# Nanobody variants against a Bacteroidaceae NusG-like protein

A loop methionine stood out at the binding site on the target, a NusG-like N-terminal domain-containing protein from Bacteroidaceae: all three CDR loops of the starting nanobody converged on it. Structures and outcomes alike were computed, so each change in binding here is a prediction rather than a measurement.

Target sequence: MRKAMEICGQIHSVSPVGNVTDESEACPKHWFVALVQMNCEKTANKKLQLLNFETFLPIQIEMHQWSDRRKKVERVVIPMMIFVKLTTKELEKVRNLSFIYRFLTAPGEHKPAIIPDEQIEQFKFMLGNADSEITMEPLTIRKGDKVRVRRGSLRGLVGYASVDSDGNSKIMIVIDCLGCASVSISAKDLEHVK

Starting nanobody: EVQLVESGGRLVRTGGSLRLSCAASGFTFSNYPMGWFRQAPGKEREVVAAINDFLGLTWHADFVKGRFTISRDNAKNTVYLQMNSLKPEDTAVYYCAAYNGPLGDWDNRPYYWGQGTQVTVSS

The two are predicted to dock like this:
């Protein structure tokens, strides 16, 4: 069994419904993390999309003031990283593209890290609705209570409460194998869950 | 004031090893992706290696893969380039650079640059 293809290989190797060969069924797709050259993330993302792969490149738009003008800046939240939704077969194809350096491996394993779909959707929601800078924290960061945002642009987001080194309240979501995406939020906008 | 100061460049024989260091000041070092670039006479400056500010993930150009290793020490505000199996074609001025975060297309290049350190690999 290929170390990176365990999920797809299991689906192909299992035929639980009679003796019907389900070779025509699509292998399931999973979110993987492609690493690319620093500052080539946007270009690499476009190339992957032109090859008809579903991708997610986390970008925040910031307005920066330079001297006598303002400039719109697209900040890549995690440099060098693009999320790509692939089958196991597609993973091997993408791995061989000249602009793909490698895929992130799961901690303590040799197989590519897989990010749950729901975490990608949470991250997209946070990105689409955050009013302040999103930063990444290590998975080892101390997490507070499980909370839900009860009001504001992030209403409905479920995550963990946290406090930064300056005492500012934050909400964090877990991204498996990577860390926690966090953003500032007023503590009064949070409610405990469970 | 932002400053990047490279050191460690010198003359070395083919096959030798060398470690470059770059001391950073004037910004929150741990928040910036860092890179090493080089420029040989008559050639364009080219990226050698980069290391991001999250997880310390690294990228190395194909022409140095397996020979050079970028690393960082956030406690010392320092980025390193370990250079092994040096070849005459590695002769260049090596520059440390800090990316000013992920900027737009015109700002996708590093924003802060060091003065450079000369590496010369003799036959």
């Amino acid at each position: 069994m290929r170390k990176a293809m365990e999920i797809c290989g299991q689906i192909h190797s299992v035929s639980p419904v009679g003796n019907v060969t389900d070779e025509s069924e699509a292998c399931p797709k999973h979110w993987f993390v492609a690493l690319v050259q620093m500052n080539c993330e946007k270009t690499a993302n476009k190339k992957l999309q032109l090859l008809n792969f579903e991708t997610f490149l986390p970008i925040q738009i910031e307005m920066h003031q330079w001297s006598d003008r303002r400039k719109k800046v697209e900040r890549v939240v995690i440099p060098m990283m693009i999320f790509v939704k692939l089958t196991t077969k597609e993973l091997e194809k993408v791995r061989n593209l000249s602009f793909i350096y490698r895929f992130l491996t799961a901690p303590g394993e040799h197989k590519p890290a897989i990010i749950p779909d729901e975490q990608i959707e949470q991250f997209k929601f946070m990105l689409g609705n955050a009013d302040s800078e999103i930063t990444m924290e290590p998975l080892t960061i101390r997490k507070g209570d499980k909370v839900r945002v009860r009001r504001g642009s992030l209403r409905g987001l479920v995550g963990y409460a946290s406090v930064d080194s300056d005492g500012n309240s934050k909400i964090m979501i877990v991204i498996d194998c990577l860390g926690c995406a966090s953003v500032s939020i007023s503590a009064k906008d949070l409610e405990h869950v469970k | 004031e932002v400053q990047l100061v490279e050191s460690g460049g010198r003359l070395v024989r083919t096959g030798g090893s060398l470690r470059l260091s770059c001391a950073a000041s004037g910004f929150t070092f741990s928040n910036y992706p860092m890179g090493w670039f080089r420029q040989a006479p008559g050639k364009e400056r080219e990226v050698v290696a980069a290391i991001n500010d999250f997880l310390g993930l690294t990228w190395h150009a194909d022409f140095v893969k397996g020979r050079f290793t970028i690393s960082r020490d956030n406690a010392k505000n320092t980025v390193y380039l370990q250079m092994n199996s040096l070849k005459p074609e590695d002769t260049a001025v090596y520059y440390c650079a800090a990316y000013n975060g992920p900027l737009g297309d015109w700002d996708n290049r590093p924003y802060y640059w060091g003065q450079g350190t000369q590496v010369t690999v003799s036959s």

Residues are numbered sequentially along each chain, not by an antibody scheme. Every swap was made in the nanobody and compared with the parent sequence, the best design up to that point.

## 1. Tyr99→Ser

Tyr99→Ser was classified as strongly affinity-reducing in the prediction. In the parent sequence, this CDR3 tyrosine lay against the central methionine, target Met38, and its neighbour Asn39. The serine variant could not be placed reliably, so its contacts were unknown, but a short side chain probably could not cover the surface that the ring had.

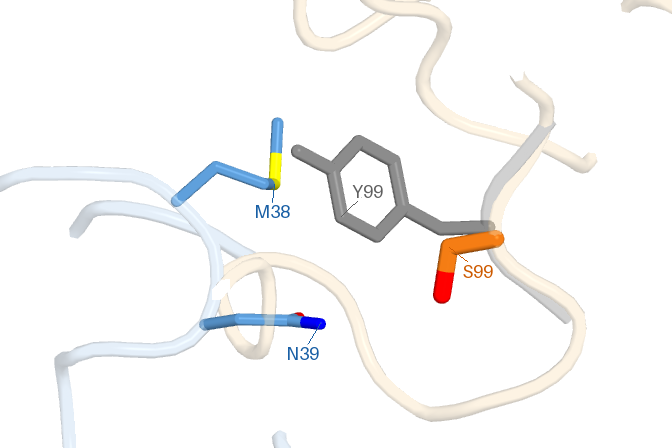
Tyr99→Ser laid onto the parent's pose, with the old side chain in gray, the new one in orange, and target Met38 and Asn39 in blue. Each close-up shows one of several predicted models, with close polar atoms joined by dashes; the text follows the consensus of the predictions, so the two can differ.

## 2. Asn31→Arg + Pro102→Arg

The Asn31→Arg + Pro102→Arg variant outperformed the parent sequence in predicted binding, and both swaps were carried forward. Position 31 in CDR1 had no persistent target contact either way. In CDR3, Pro102 had rested on target Val76, whereas Arg102 lay along target Arg75. Arginines can stack despite their like charges, which may have helped, but neither swap was tested alone.

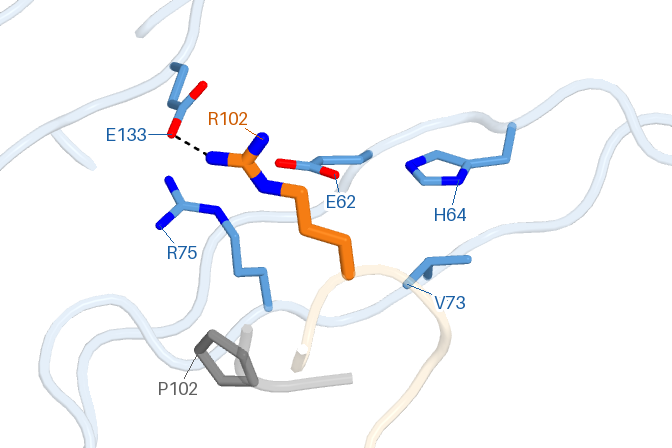
Pro102→Arg, with the old binder laid onto the new pose, near target Glu62, Val73, Arg75 and Glu133.

## 3. Asn52→Ala

Introducing Asn52→Ala sharply lowered computed binding, and the swap was dropped. Asn52 in CDR2 had hydrogen-bonded to the backbone of target Pro79 and pressed against Met80. Alanine only grazed target Met38 and Met80. The likely cost was the amide, which could satisfy a polar backbone group in otherwise greasy surroundings.

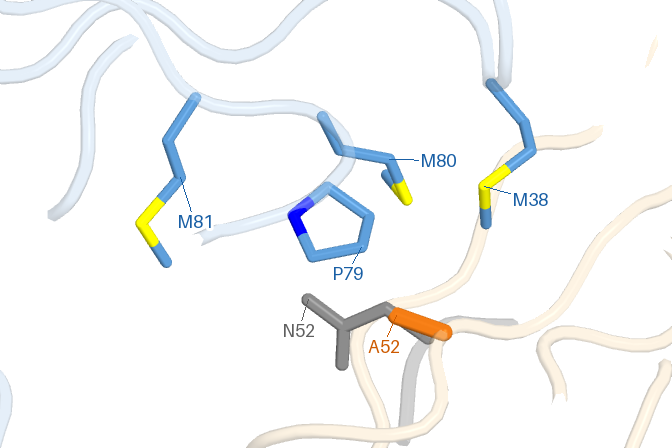
Asn52→Ala beside target Met38, Pro79, Met80 and Met81.

## 4. Tyr99→Thr

The prediction classed Tyr99→Thr as strongly affinity-reducing, so tyrosine stayed. Threonine still met target Met38 but gave up the contact with Asn39. Like serine, it offers a hydroxyl without a ring, which suggested that tyrosine's reach and broad face were what counted.

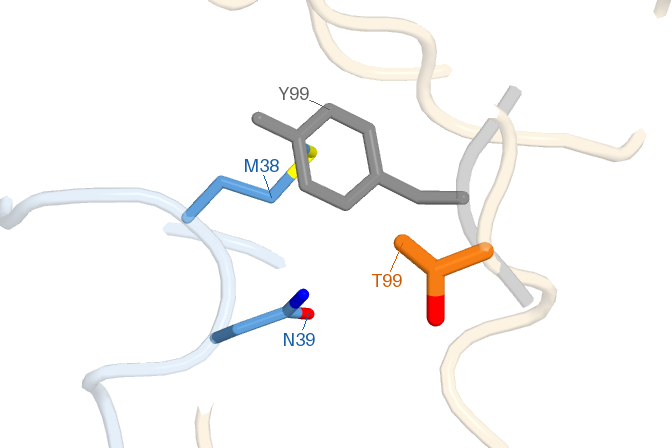
Tyr99→Thr with target Met38 and Asn39.

## 5. Leu55→Phe

In modelled binding, the Leu55→Phe variant fell far short of the parent sequence and was set aside. Leu55 in CDR2 had leaned on target Leu178. Phenylalanine kept that contact and added target Met81, while the nanobody's Asn52 lost its packing against target Met80. The ring may have been too bulky here, though the contacts alone did not account for so large a drop.

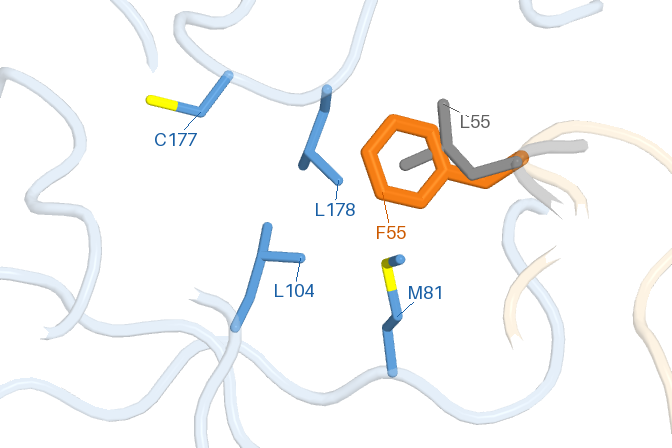
Leu55→Phe among target Met81, Leu104, Cys177 and Leu178.

## 6. Asn52→Phe

Introducing Asn52→Phe greatly lowered predicted binding, and asparagine was retained. No dependable pose emerged for the variant. A phenylalanine side chain cannot make the hydrogen bond that Asn52 offered to the backbone of target Pro79, and extra hydrophobic bulk was apparently no substitute.

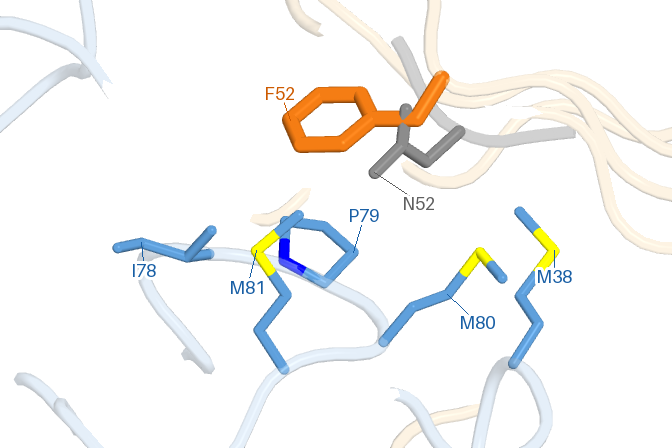
Asn52→Phe with target Met38 and the stretch from Ile78 to Met81.

## 7. Pro33→Asn + Pro110→Glu

Pro33→Asn + Pro110→Glu was computed to be strongly affinity-reducing, and neither swap was kept. Pro33 in CDR1 had nestled against target Met38 and Pro79, while Pro110 in CDR3 only brushed target Asn39. The variant's pose was too uncertain to read. Losing the compact nonpolar ring at position 33 was a plausible cause, but either proline might also have been shaping its loop.

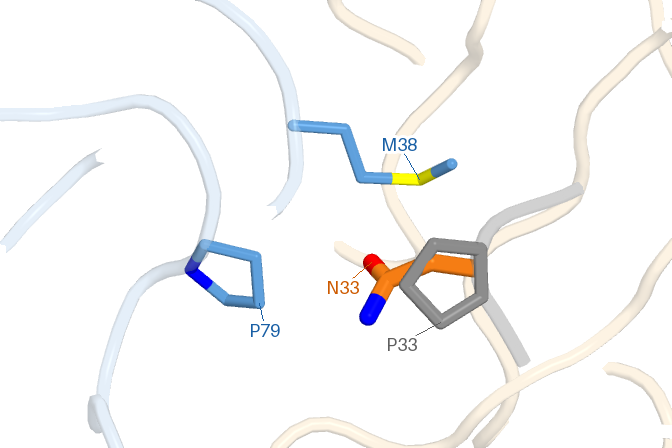
Pro33→Asn next to target Met38 and Pro79.

## 8. Leu57→Ala + Arg102→Lys

The Leu57→Ala + Arg102→Lys variant underperformed the parent sequence in predicted binding and was discarded. Leu57 in CDR2 had covered target Leu35, Met81 and Leu104, whereas alanine only skimmed Leu35, Met80 and Met81. The nanobody's Leu55 picked up the contact with target Leu104. Lys102 remained near the positive charge of target Arg75 without packing against it as arginine had. Both swaps thinned the packing, so either could have contributed.

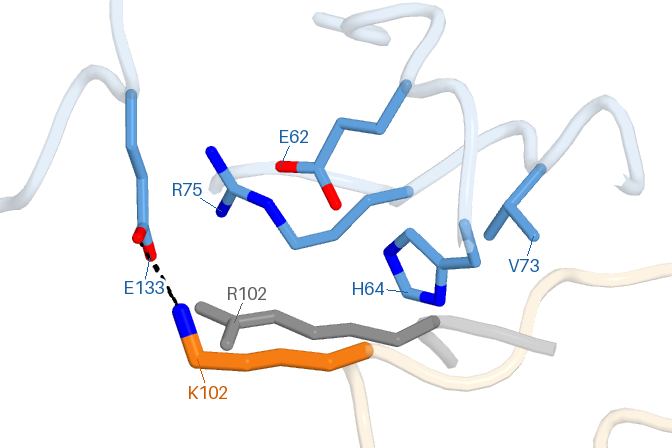
Arg102→Lys near target Glu62, His64, Val73, Arg75 and Glu133.

## 9. Ile51→Val + Phe54→Trp

Introducing Ile51→Val + Phe54→Trp lowered modelled binding, leaving the parent sequence in place. In CDR2, position 51 made only glancing contact with target Met38 in either form. Trp54 kept phenylalanine's contacts with target Met136 and Leu178, added Glu137 and Pro138, and hydrogen-bonded to the Leu178 backbone. These richer contacts did not explain the decline.

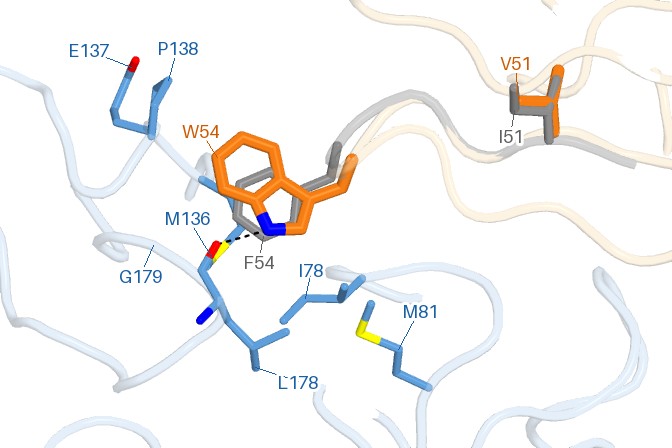
Ile51→Val + Phe54→Trp with target residues including Met136, Glu137, Pro138 and Leu178.

## 10. Trp106→Asp

Trp106→Asp was classified as affinity-enhancing in the prediction and joined the parent sequence. This CDR3 tryptophan had touched target Trp66 and Lys71 in the starting design, but by this stage it had no consistent partner. Aspartate lightly contacted target Lys42. A carboxylate near that lysine may have offered some attraction, or shedding an idle aromatic group may have suited the loop.

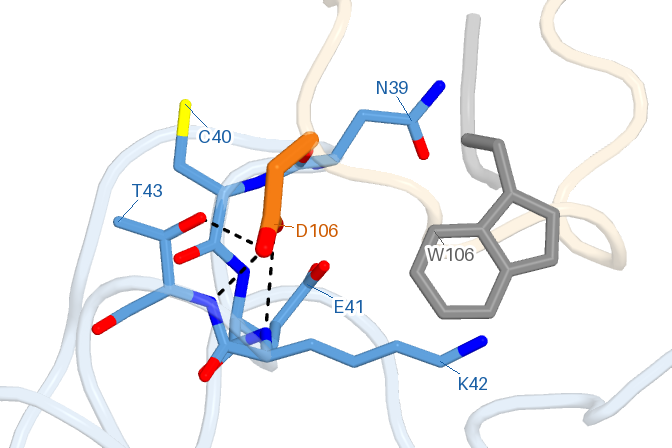
Trp106→Asp, with the old binder laid onto the new pose, beside target Asn39 to Thr43, including Lys42.

## 11. Trp59→Gln

Computed binding of the Trp59→Gln variant trailed the parent sequence by a wide margin, so tryptophan remained. Trp59 in CDR2 had lain against target Gln37 and Tyr101. Glutamine kept both, reached target Met80, and hydrogen-bonded to the backbone of Val36 and Met38. However, the nanobody's framework residue His60 lost its backbone hydrogen bond to target Tyr101. The new polar bonds seemingly could not make up for that loss and for the missing indole surface.

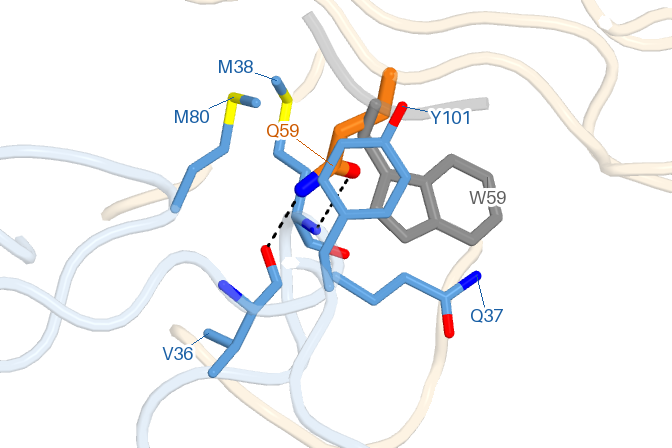
Trp59→Gln amid target Val36, Gln37, Met38, Met80 and Tyr101.

## 12. Asn52→Ile + Tyr99→Asn

Introducing Asn52→Ile + Tyr99→Asn cut predicted binding steeply, and the pair was rejected. Ile52 still rested on target Met80 but lacked the hydrogen bond to Pro79. Asn99 touched target Met38 and hydrogen-bonded to Asn39. Elsewhere in the nanobody, Leu55 gained target Met81, Pro33 came away from target Met38, and His60 lost its backbone bond to target Tyr101. Both swapped positions had already been sensitive alone, so the cost could not be assigned to one.

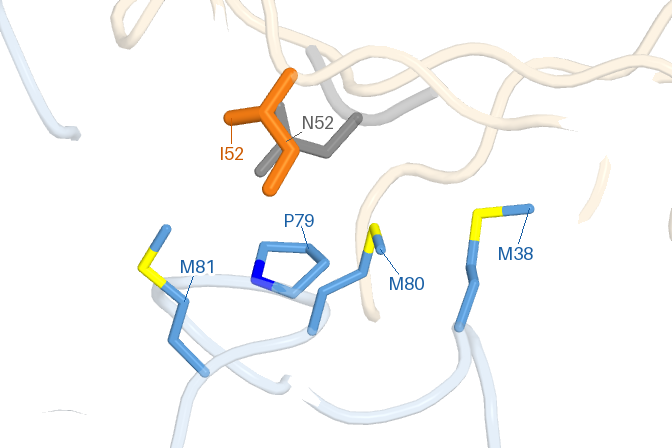
Asn52→Ile alongside target Met38, Pro79, Met80 and Met81.

## 13. Leu55→Ile

Leu55→Ile came out as roughly affinity-neutral in the prediction, and the parent sequence kept leucine. Isoleucine contacted target Met81 instead of Leu178. The nanobody's Asn52 lost its packing on target Met80, just as with Leu55→Phe, so that loss was unlikely to explain phenylalanine's result. A preference for a leucine-sized aliphatic group fitted both variants better.

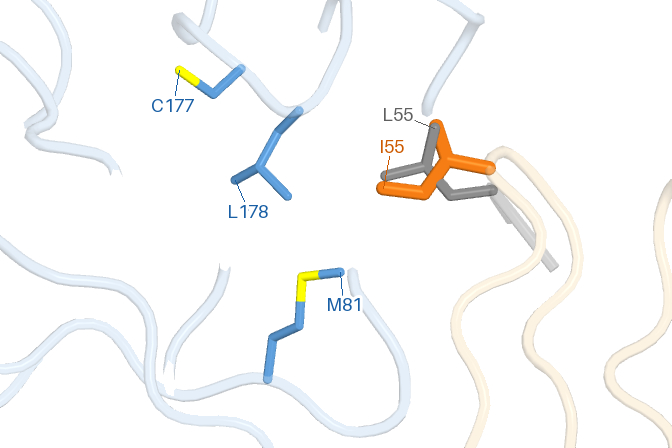
Leu55→Ile with target Met81, Cys177 and Leu178.

## 14. Arg102→Phe + Leu103→Phe

The Arg102→Phe + Leu103→Phe variant greatly underperformed the parent sequence in modelled binding and was not carried forward. In this parent, Arg102 lay against target Arg75 and formed a salt bridge with Glu133, while Leu103 made a backbone hydrogen bond to target Lys42. Phe102 settled on target His64, Val73 and Arg75, and Phe103 merely brushed target Lys42, Val73 and Glu74. Aromatic packing appeared a poor exchange for the polar links, although the swaps were not separated.

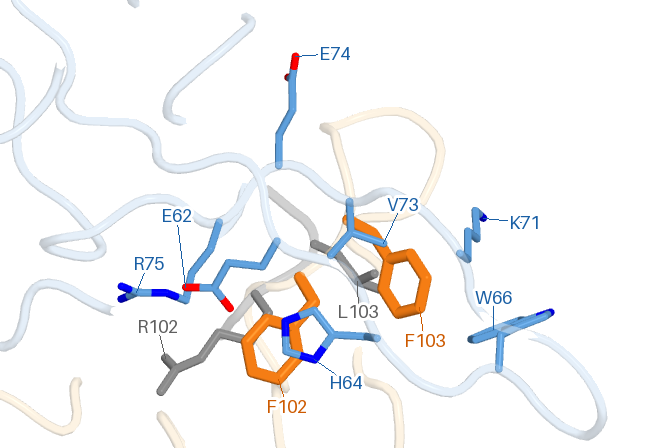
Arg102→Phe + Leu103→Phe with target residues including His64, Val73, Glu74 and Arg75.

## 15. Asn100→Ser + Tyr111→Lys

Introducing Asn100→Ser + Tyr111→Lys raised predicted binding, and both swaps were kept. Neither CDR3 position held a lasting contact with the target before or after, so direct contacts did not explain the gain. An effect on loop shape was possible.

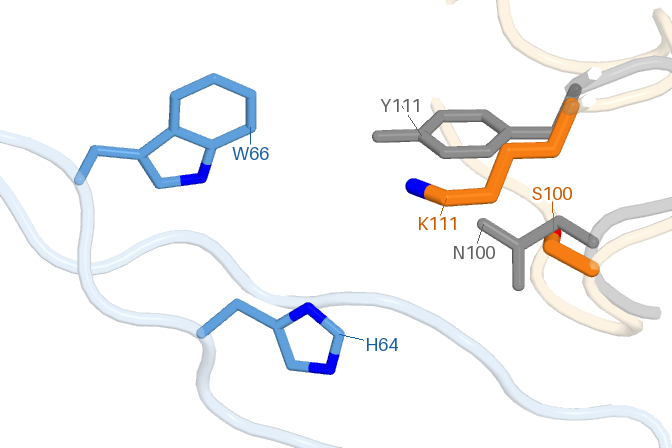
Asn100→Ser + Tyr111→Lys with target His64 and Trp66.

## The best design

The best design carried Asn31→Arg + Asn100→Ser + Pro102→Arg + Trp106→Asp + Tyr111→Lys. Its predicted binding was far better than that of the starting nanobody, and its interface was modelled with confidence.

Final sequence: EVQLVESGGRLVRTGGSLRLSCAASGFTFSRYPMGWFRQAPGKEREVVAAINDFLGLTWHADFVKGRFTISRDNAKNTVYLQMNSLKPEDTAVYYCAAYSGRLGDDDNRPKYWGQGTQVTVSS

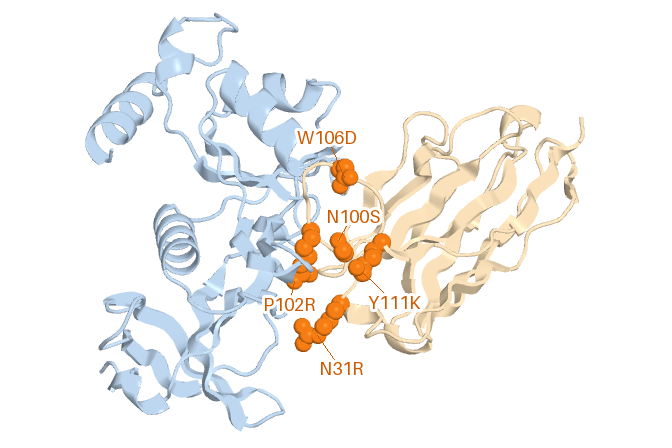
The whole final complex, with the target in pale blue, the nanobody in pale orange, and side chains that differ from the start as orange spheres.

## What the target wants from a binder

The predictions favored keeping the nanobody's core around target Met38. That meant the ring of Tyr99 across target Met38 and Asn39, the small amide of Asn52 bonded to the target Pro79 backbone, and the broad indole of Trp59 against target Gln37 and Tyr101. Position 55 did best with a medium-sized aliphatic side chain. Paired swaps suggested, less firmly, retaining Pro33, Phe54 and Leu57 on the adjoining hydrophobic surface.

In CDR3, the favored design placed Arg102 against target Val73 and Arg75, with a salt bridge now to Glu62. The nanobody's Gly101 and Leu103 bonded backbone to backbone with target Val76 and Glu74, respectively, and aspartate was preferred over tryptophan at position 106.

The predictions disfavored trading the rings at positions 59 and 99 for smaller polar groups, removing the amide at 52, placing phenylalanine at 55, or putting it at both 102 and 103. Above all, they favored preserving the fit of the core over adding contacts to it.